# Mutating a minibinder against UspE

The target is universal stress protein UspE from Actinomycetota, possibly a single domain of it.

Target sequence: MPTTLVLGYDGSDDGKRALAHTVDLAGHLDDGEVFVVSAYEFSIGYVPMGMTDSPLMITAEYDQHIDLVRAACEAQVADAVGQLTAAGVPAAGEAREGPAVDVLLAAAREKDAAAIVVGSHGQSVVTAAFLGSTALKLLHHSEIPVLVVPRRRA

Starting binder: SEAAEELARLIREAAEEVNAEDDDPDSRIEVIERDGRGVSPVMARSNDPEKFDRLRRALLDLLLERVKNR

Here is the predicted structure of the unmutated complex.
Amino acid sequence: MPTTLVLGYDGSDDGKRALAHTVDLAGHLDDGEVFVVSAYEFSIGYVPMGMTDSPLMITAEYDQHIDLVRAACEAQVADAVGQLTAAGVPAAGEAREGPAVDVLLAAAREKDAAAIVVGSHGQSVVTAAFLGSTALKLLHHSEIPVLVVPRRRA
Amino acid sequence: SEAAEELARLIREAAEEVNAEDDDPDSRIEVIERDGRGVSPVMARSNDPEKFDRLRRALLDLLLERVKNR
């Protein structure tokens, strides 16, 4: 049976380092493979939490912005999958809308993954005084190991 | 799953090896375990990318040893 790793990828320098670690790790596993996930989350100001049936925030500009963000995430997934495949690692991936933690945990369950790999910071990194909120939520809800790859020091 | 449990053990072992070689508390590999969930998931992180690279190498070495011992 394949051993699947889930990579959270956002195309940032931190994400690219997480990708490189994932290549190495998958290559050392029996039938290692990678499922790449790029999560995008649109501003809560456009779609209030818990009001998914509200038409209030639907505009042509809103729709166009969402399409651009989704396309960027799909391109990031394709790029990561291409790098993994070029390195000889079987890979697939998906861009999903939603909070990163929810997207990563769902993918890990769907693929029966052995681990989740993420970078410590992404394109929308917010400084946390301790653990990032995403890392804390992953720790509390993940049933499998999580590797948090640090950013390179300046 | 069985693969996840094995990776958790190897990640823990690799972190212990790296931290034993360099016990600087400001840059240690942090291994954080979730409370009370059986075979505990583990989160490994560090604020030092070079020390994290040592963790990666130690983990890969442990994986290679397991293949040779099969």

All structures and binding effects here are model predictions, so experiments might show something different.

## Round 1: I32→F + R34→L

What do these mutations in the binder's first strand do to the parent sequence, the best design so far?

They are expected to hurt badly. In the parent, I32 rests against target L131 and L139, and R34 lies against target H140. The variant cannot be placed reliably on the target, so it is unclear whether the added ring or the missing arginine matters more.

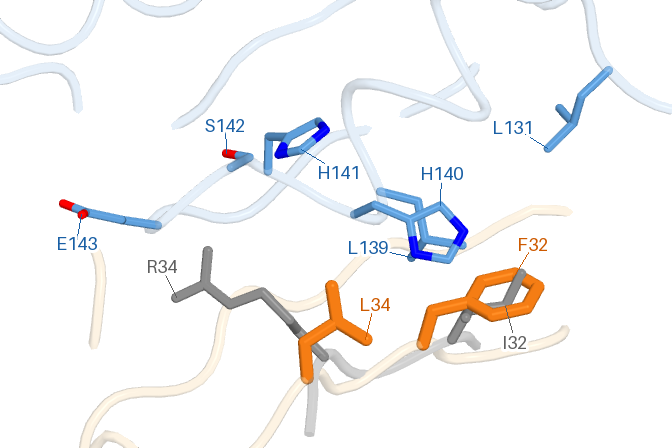
R34→L and I32→F near target L131, L139 and H140, with old side chains gray, new ones orange and target residues blue. Each close-up shows one of several predicted models, with close polar atoms joined by dashes; a bond that most other predictions lack is treated as absent in the text.

## Round 2: E33→I + P41→G + P49→A + D53→Y

How does the binder take these scattered changes?

Together they are expected to hurt severely, and no dependable binding position emerges. Binder P41 normally meets target S142, E143 and I144, and P49 meets target R151, R152 and R153. D53 only grazes target H21, while E33 makes no lasting contact. Replacing both prolines may cost rigidity as well as contact surface.

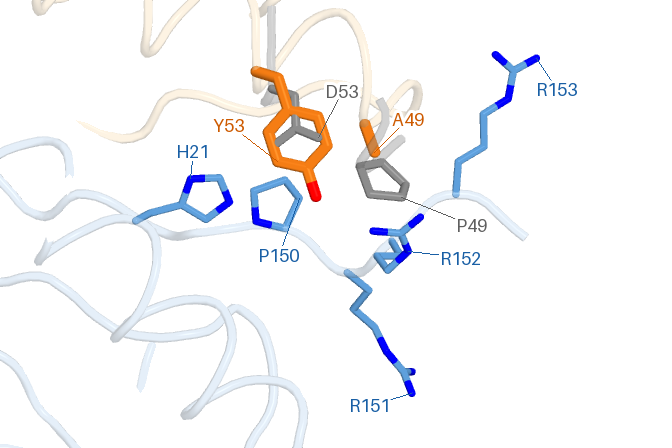
P49→A and D53→Y beside target H21 and P150 through R153.

## Round 3: S40→G + V42→L + M43→L + A44→V

What comes of rewriting the binder's second strand and the loop before it?

The set is expected to help, and it becomes the parent sequence. This strand pairs with the target's through backbone hydrogen bonds, from position 42 to V146 and from 44 to V146 and V148, and these all survive. L42 still touches target P145. L43 keeps methionine's contacts with target A135, L139, V146 and V148, losing L138, while position 40 stays off the interface.

V44 adds a contact with target L147. Valine suits strands and offers more nonpolar surface than alanine, a plausible contribution that this round cannot isolate.

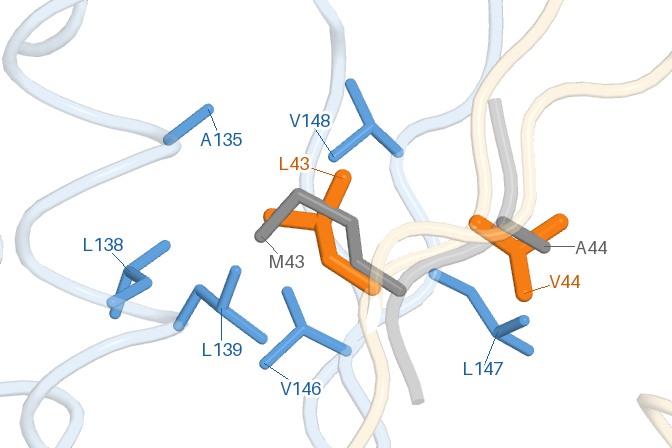
M43→L and A44→V among target A135, L138, L139 and V146 through V148.

## Round 4: L43→I + S46→V

What if the binder gains side chains that branch close to the backbone?

This is expected to hurt greatly, leaving the complex poorly defined. Isoleucine may fit less well than leucine among target A135, L139, V146 and V148. However, binder S46, which brushes target V148 and P150, changes too, and valine could disturb its loop.

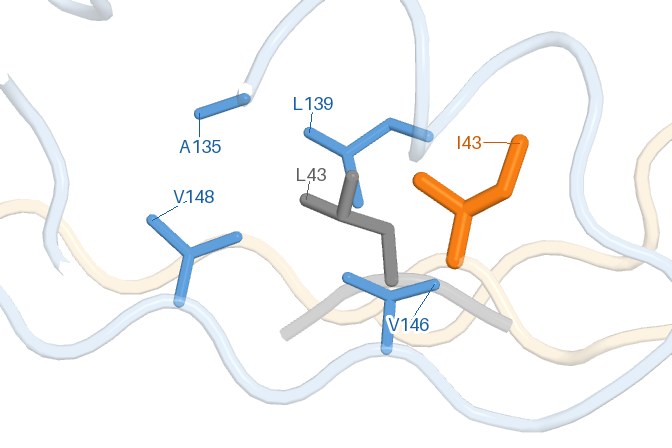
L43→I beside target A135, L139, V146 and V148.

## Round 5: A4→F + L64→S

How does a larger residue in the binder's first helix combine with a smaller one in its second?

A large loss of predicted binding follows, with no trustworthy placement on the target. Binder A4 sits against target A114 and I144, where a phenyl ring may not have room. Serine also removes the leucine surface that meets target H28.

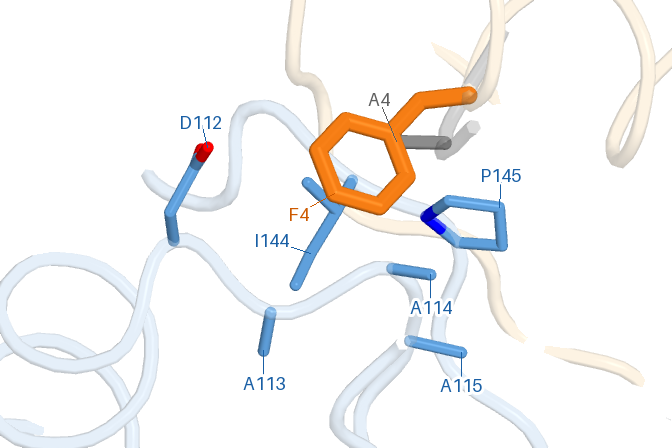
A4→F near target A114, I144 and P145, with the variant laid onto the earlier design's pose.

## Round 6: I11→Y + F52→M

Does it matter if the binder gains a ring at 11 and gives one up at 52?

The exchange is expected to hurt a great deal, and the model settles on no reliable complex. In the parent, I11 touches target P145 and L147, while F52 spans target H21, V148, V149 and P150. Tyrosine might crowd the first site, or flexible methionine might fill the second poorly.

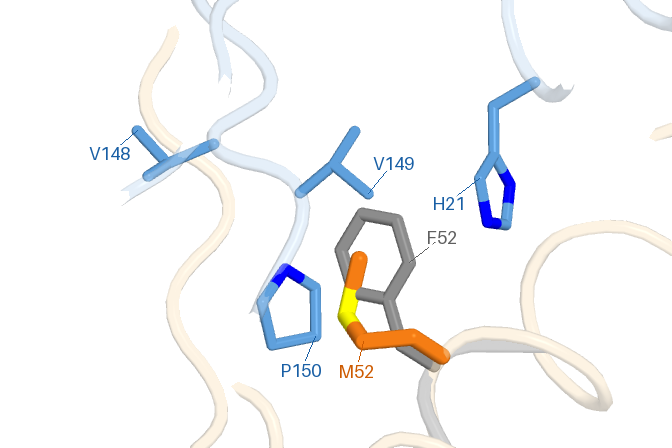
F52→M near target H21 and V148 through P150, with the variant laid onto the earlier design's pose.

## Round 7: R34→L + R70→G

What happens when these binder arginines are replaced?

The pair is expected to hurt sharply, and the binding position becomes uncertain. In the parent, R34 hydrogen-bonds to the backbone of target H140 and S142, and R70 forms a salt bridge with target D30. Neither new side chain can do the same. R34→L also appears in round 1, which makes it a suspect, though it is never tested alone.

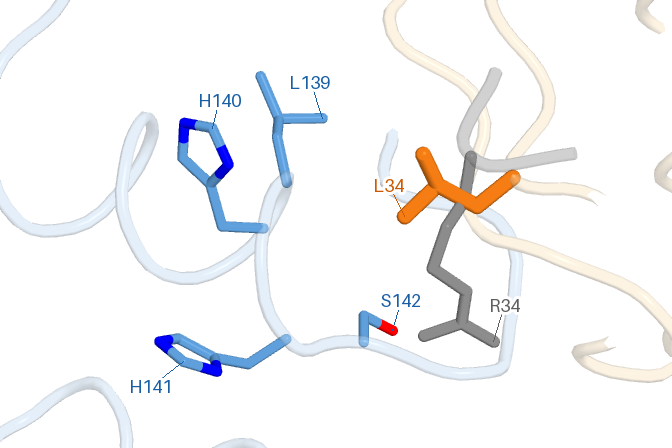
R34→L beside target L139, H140, H141 and S142.

## Round 8: L43→F + R45→S

How does the binder's second strand respond to phenylalanine and serine?

These mutations are expected to hurt. F43 leaves leucine's site and takes on the role of binder V44, bonding to the backbone of target V146 and V148 and touching L147. Position 45 moves from target V148 to P150, and binder P41 loses target S142 through I144. The strand appears to slip by a residue, perhaps because the ring fits the original site poorly.

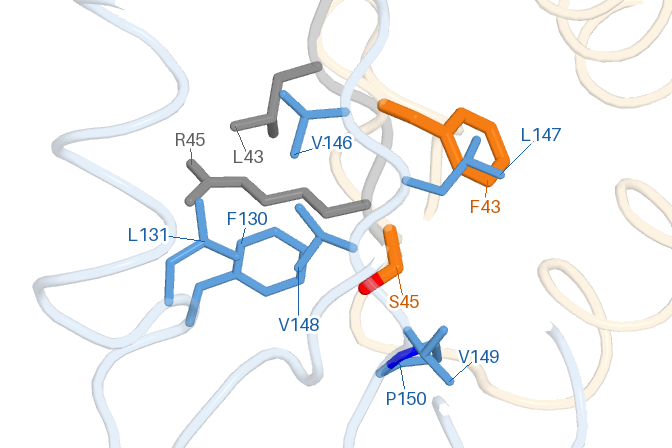
L43→F and R45→S with target F130, L131 and V146 through P150.

## Round 9: L42→Y + L43→Q + V44→A + R56→S

What follows from changing the binder's strand and second helix together?

Predicted binding weakens. Y42 loses the backbone bond to target V146, polar Q43 reaches only target L139 and V146, and A44 gives up target L147. S56 still hydrogen-bonds to target H21 but cannot form the salt bridge with D24. Binder R34, P41 and R45 also shed contacts, suggesting a general loosening around the strand.

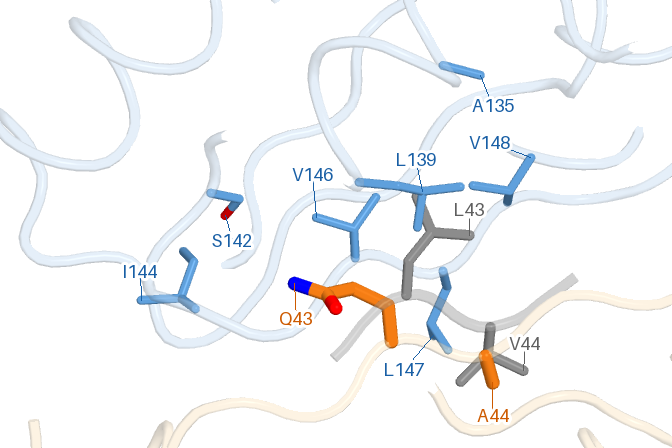
L43→Q and V44→A near target A135, L139 and V146 through V148.

## Round 10: R56→V + V67→A

What is the effect of shortening these side chains in the binder's second helix?

The change is expected to help, and both mutations enter the parent sequence. V56 keeps contact with target H21 but gives up arginine's hydrogen bond to it and the salt bridge with target D24. Position 67 is off the interface before and after. The contacts do not explain the gain, but they suggest that this salt bridge is dispensable.

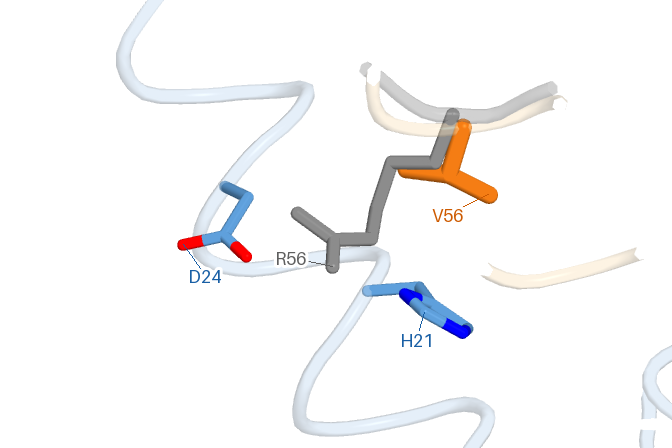
R56→V beside target H21 and D24.

## Round 11: L42→R + L43→A

What do arginine and alanine do in place of the binder's neighboring leucines?

They are expected to hurt. R42 retains the backbone bond to target V146 but loses P145, and little A43 no longer reaches target A135 or V148. Binder R34 loses some of its hold on target H140 and S142. Backbone pairing probably needs support from nonpolar side chains.

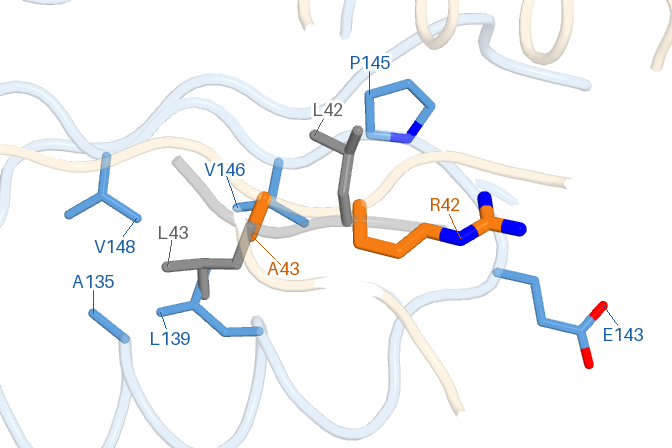
L42→R and L43→A with target A135, L139, P145, V146 and V148.

## Round 12: I11→L + L64→A

How much does a nonpolar swap in each binder helix change?

Predicted binding stays about level, and the parent sequence is kept. L11 meets target P145 and L147 as isoleucine does. A64 only skims target H28, and binder V44 loses its contact with target L147. A large side chain at 64 seems optional, which points tentatively to A4→F as the trouble in round 5.

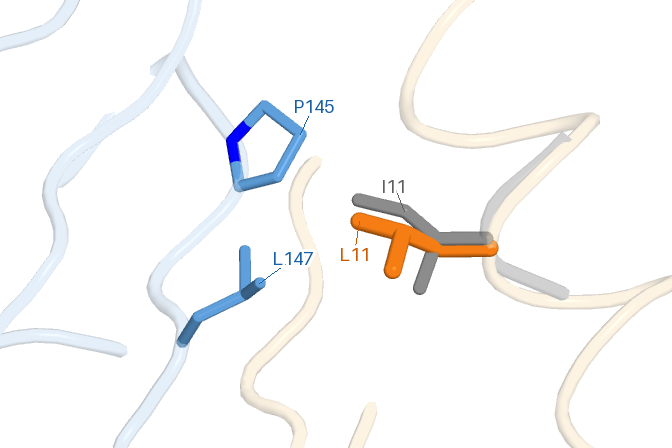
I11→L beside target P145 and L147.

## Round 13: L43→Y + D48→Y

How does the binder fare with tyrosine in both its strand and the following loop?

This combination is expected to hurt. Y48 lies against target R153, which aspartate only brushes, but Y43 keeps just L139 of leucine's target partners. Binder P41, R45 and P49 lose target E143, V148 and R151, respectively. The loop's gain apparently fails to offset a less well seated strand.

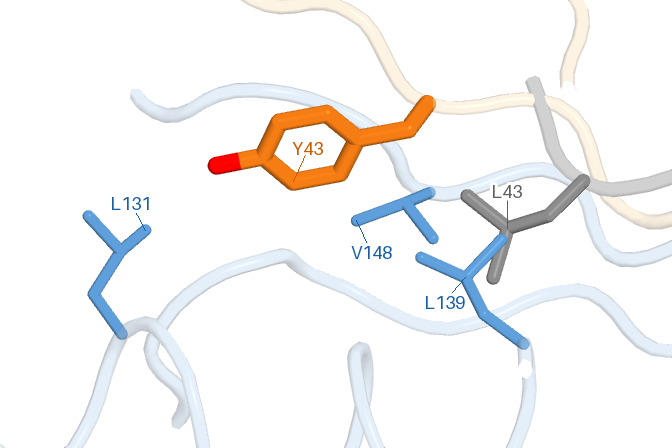
L43→Y near target L131, L139 and V148, with the old binder laid onto the new pose.

## Round 14: A4→L + D48→N + L59→F + R70→Q

What results from enlarging nonpolar binder residues while removing charges?

The mutations are expected to hurt heavily, and the binder finds no convincing position. In the parent, A4 meets target A114 and I144, L59 meets target L25, D48 grazes target P150 and R153, and R70 pairs with target D30. As in round 5, crowding at position 4 is plausible, but the other changes could be responsible.

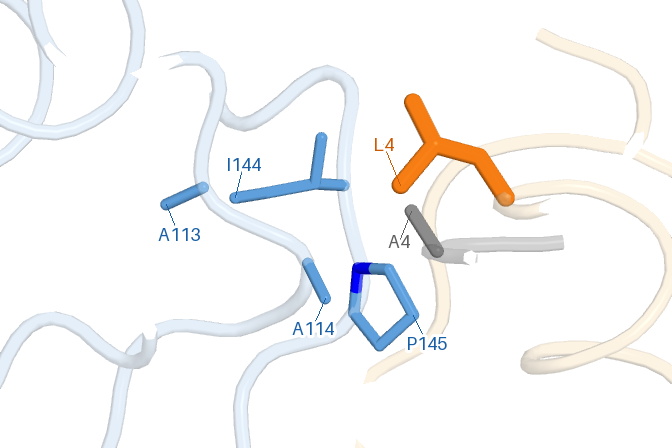
A4→L near target A113, A114, I144 and P145.

## Round 15: R34→E + L43→Y + D48→F + R70→K

What happens when rings at binder positions 43 and 48 accompany a charge reversal at 34 and lysine at 70?

Binding is predicted to suffer. E34 loses arginine's bonds to the backbone of target H140 and S142 and its salt bridge with E143, whose negative charge may now repel it. Y43 touches target A135, V146 and V148 but misses L139. F48 gains contact with target R153, while K70, though still positive, does not hold target D30.

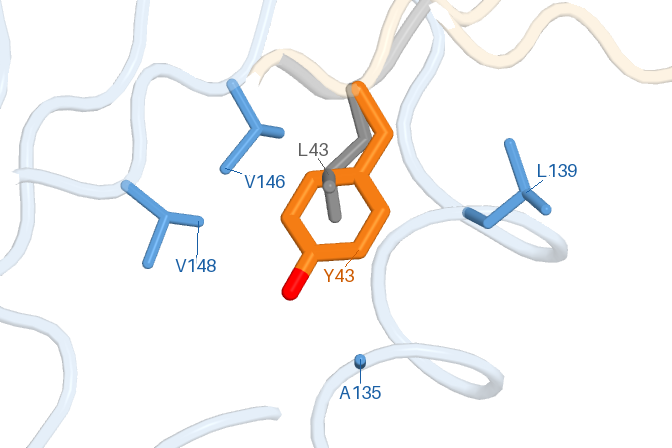
L43→Y among target A135, L139, V146 and V148.

## Round 16: L43→H + R45→K

How do histidine and lysine behave in the binder's second strand?

They are expected to hurt. H43 retains only target L139, and K45 trades target V148 for F130, which binder N47 now touches too. Binder I32, R34 and P41 each lose a contact. A polar ring is probably a poor match for leucine's nonpolar surroundings.

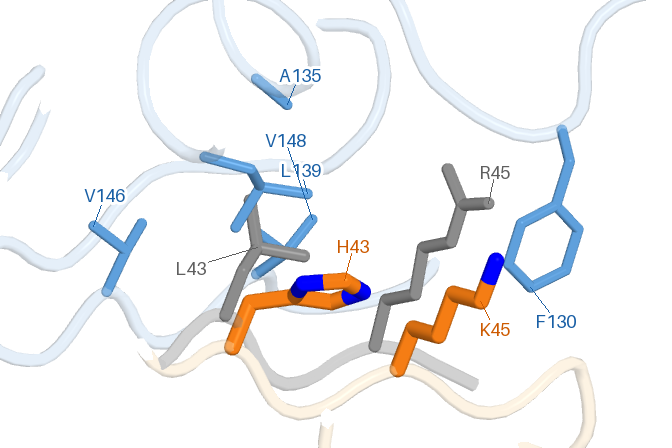
L43→H and R45→K with target F130, A135, L139, V146 and V148.

## Round 17: I32→F + L43→W

What does aromatic bulk on both binder strands do?

Predicted binding falls. W43 meets target F130, L131 and L139, leaving A135, V146 and V148 behind, and F32 only skims L139. Binder R34, P41 and R45 lose contacts as well. Tryptophan seems to find nonpolar surface at the expense of the strand's fit.

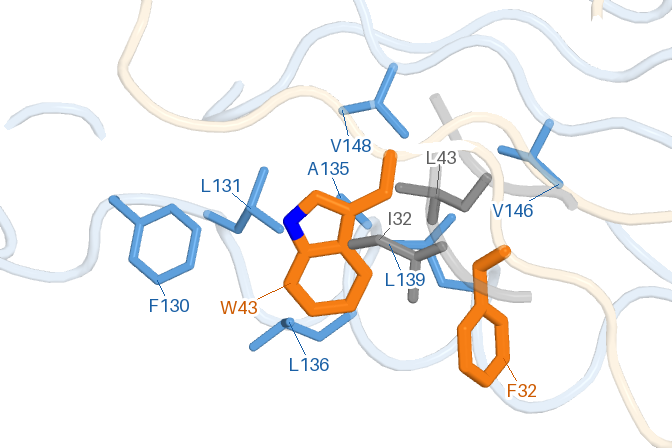
L43→W and I32→F near target F130, L131, A135, L139, V146 and V148.

## Round 18: V44→I + F52→W

What if these binder residues grow while keeping their chemical character?

Even this is expected to hurt. I44 preserves its backbone bonds but loses target L147. W52 picks up L147 and keeps target V148 through P150, yet leaves H21, and binder D53 loses its hydrogen bond to that histidine. The larger ring may shift the helix away from H21.

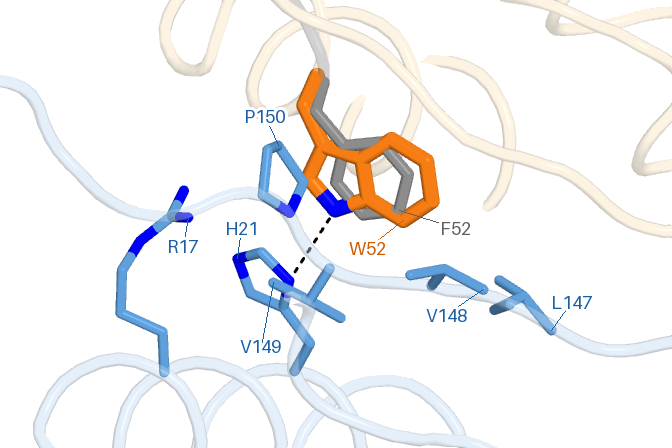
F52→W with target R17, H21 and L147 through P150.

## Round 19: P41→A + L55→F

How does alanine in the binder's strand combine with phenylalanine in its second helix?

The pair is expected to help, and both mutations are carried forward. F55 reaches target L147, whereas leucine has no lasting target contact. A41 only brushes target S142 and E143 and loses I144, and binder R34 loses its bond to the S142 backbone. The new nonpolar contact may outweigh these losses, though alanine could also ease strain in the strand.

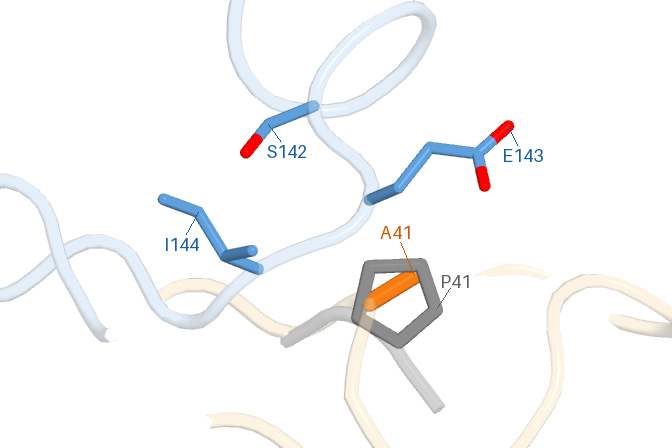
P41→A beside target S142, E143 and I144.

## What does UspE want from a binder?

The best design comes from round 19, and its predicted binding is far better than the starting binder's. It carries S40→G + P41→A + V42→L + M43→L + A44→V + L55→F + R56→V + V67→A.

Final binder: SEAAEELARLIREAAEEVNAEDDDPDSRIEVIERDGRGVGALLVRSNDPEKFDRFVRALLDLLLERAKNR

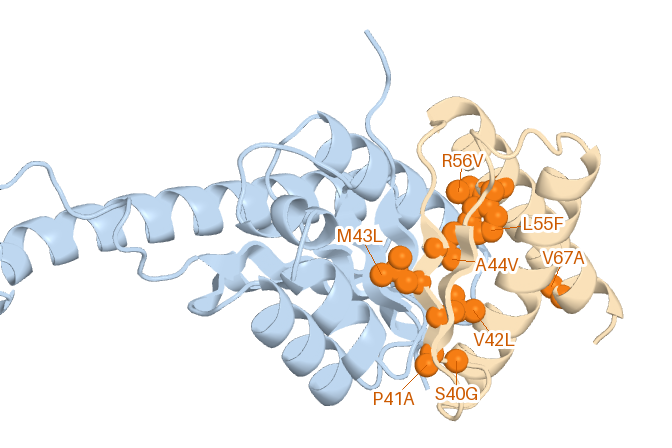
The whole final complex, with the target pale blue, the binder pale orange and side chains that differ from the start as orange spheres.

The predictions favor a binder strand that pairs with the backbone of target V146 and V148 and carries medium-sized nonpolar side chains: L42 against target P145, L43 against V146 and V148, and V44 against L147. Every variant replacing L43, whether with a ring, a polar group, alanine or isoleucine, fares worse, although each carries other mutations too.

On the binder's second helix, they favor phenylalanine at 52, between target H21 and V148 through P150, and at 55, against L147. Nonpolar V56, L59, L60 and L63 cover the target stretch from H21 to L29, and P49 meets target R151 through R153. On the first helix, position 4 seems best kept small, while 11 accepts isoleucine or leucine.

The favored polar residues are binder R34, bonding to the backbone of target H140, and D53, engaging target R17 and H21. The final interface does without salt bridges to target D24 and D30. Overall, the predictions argue against losing R34, adding bulk at 4 or 43, or gaining peripheral contacts at the cost of the paired strand's fit.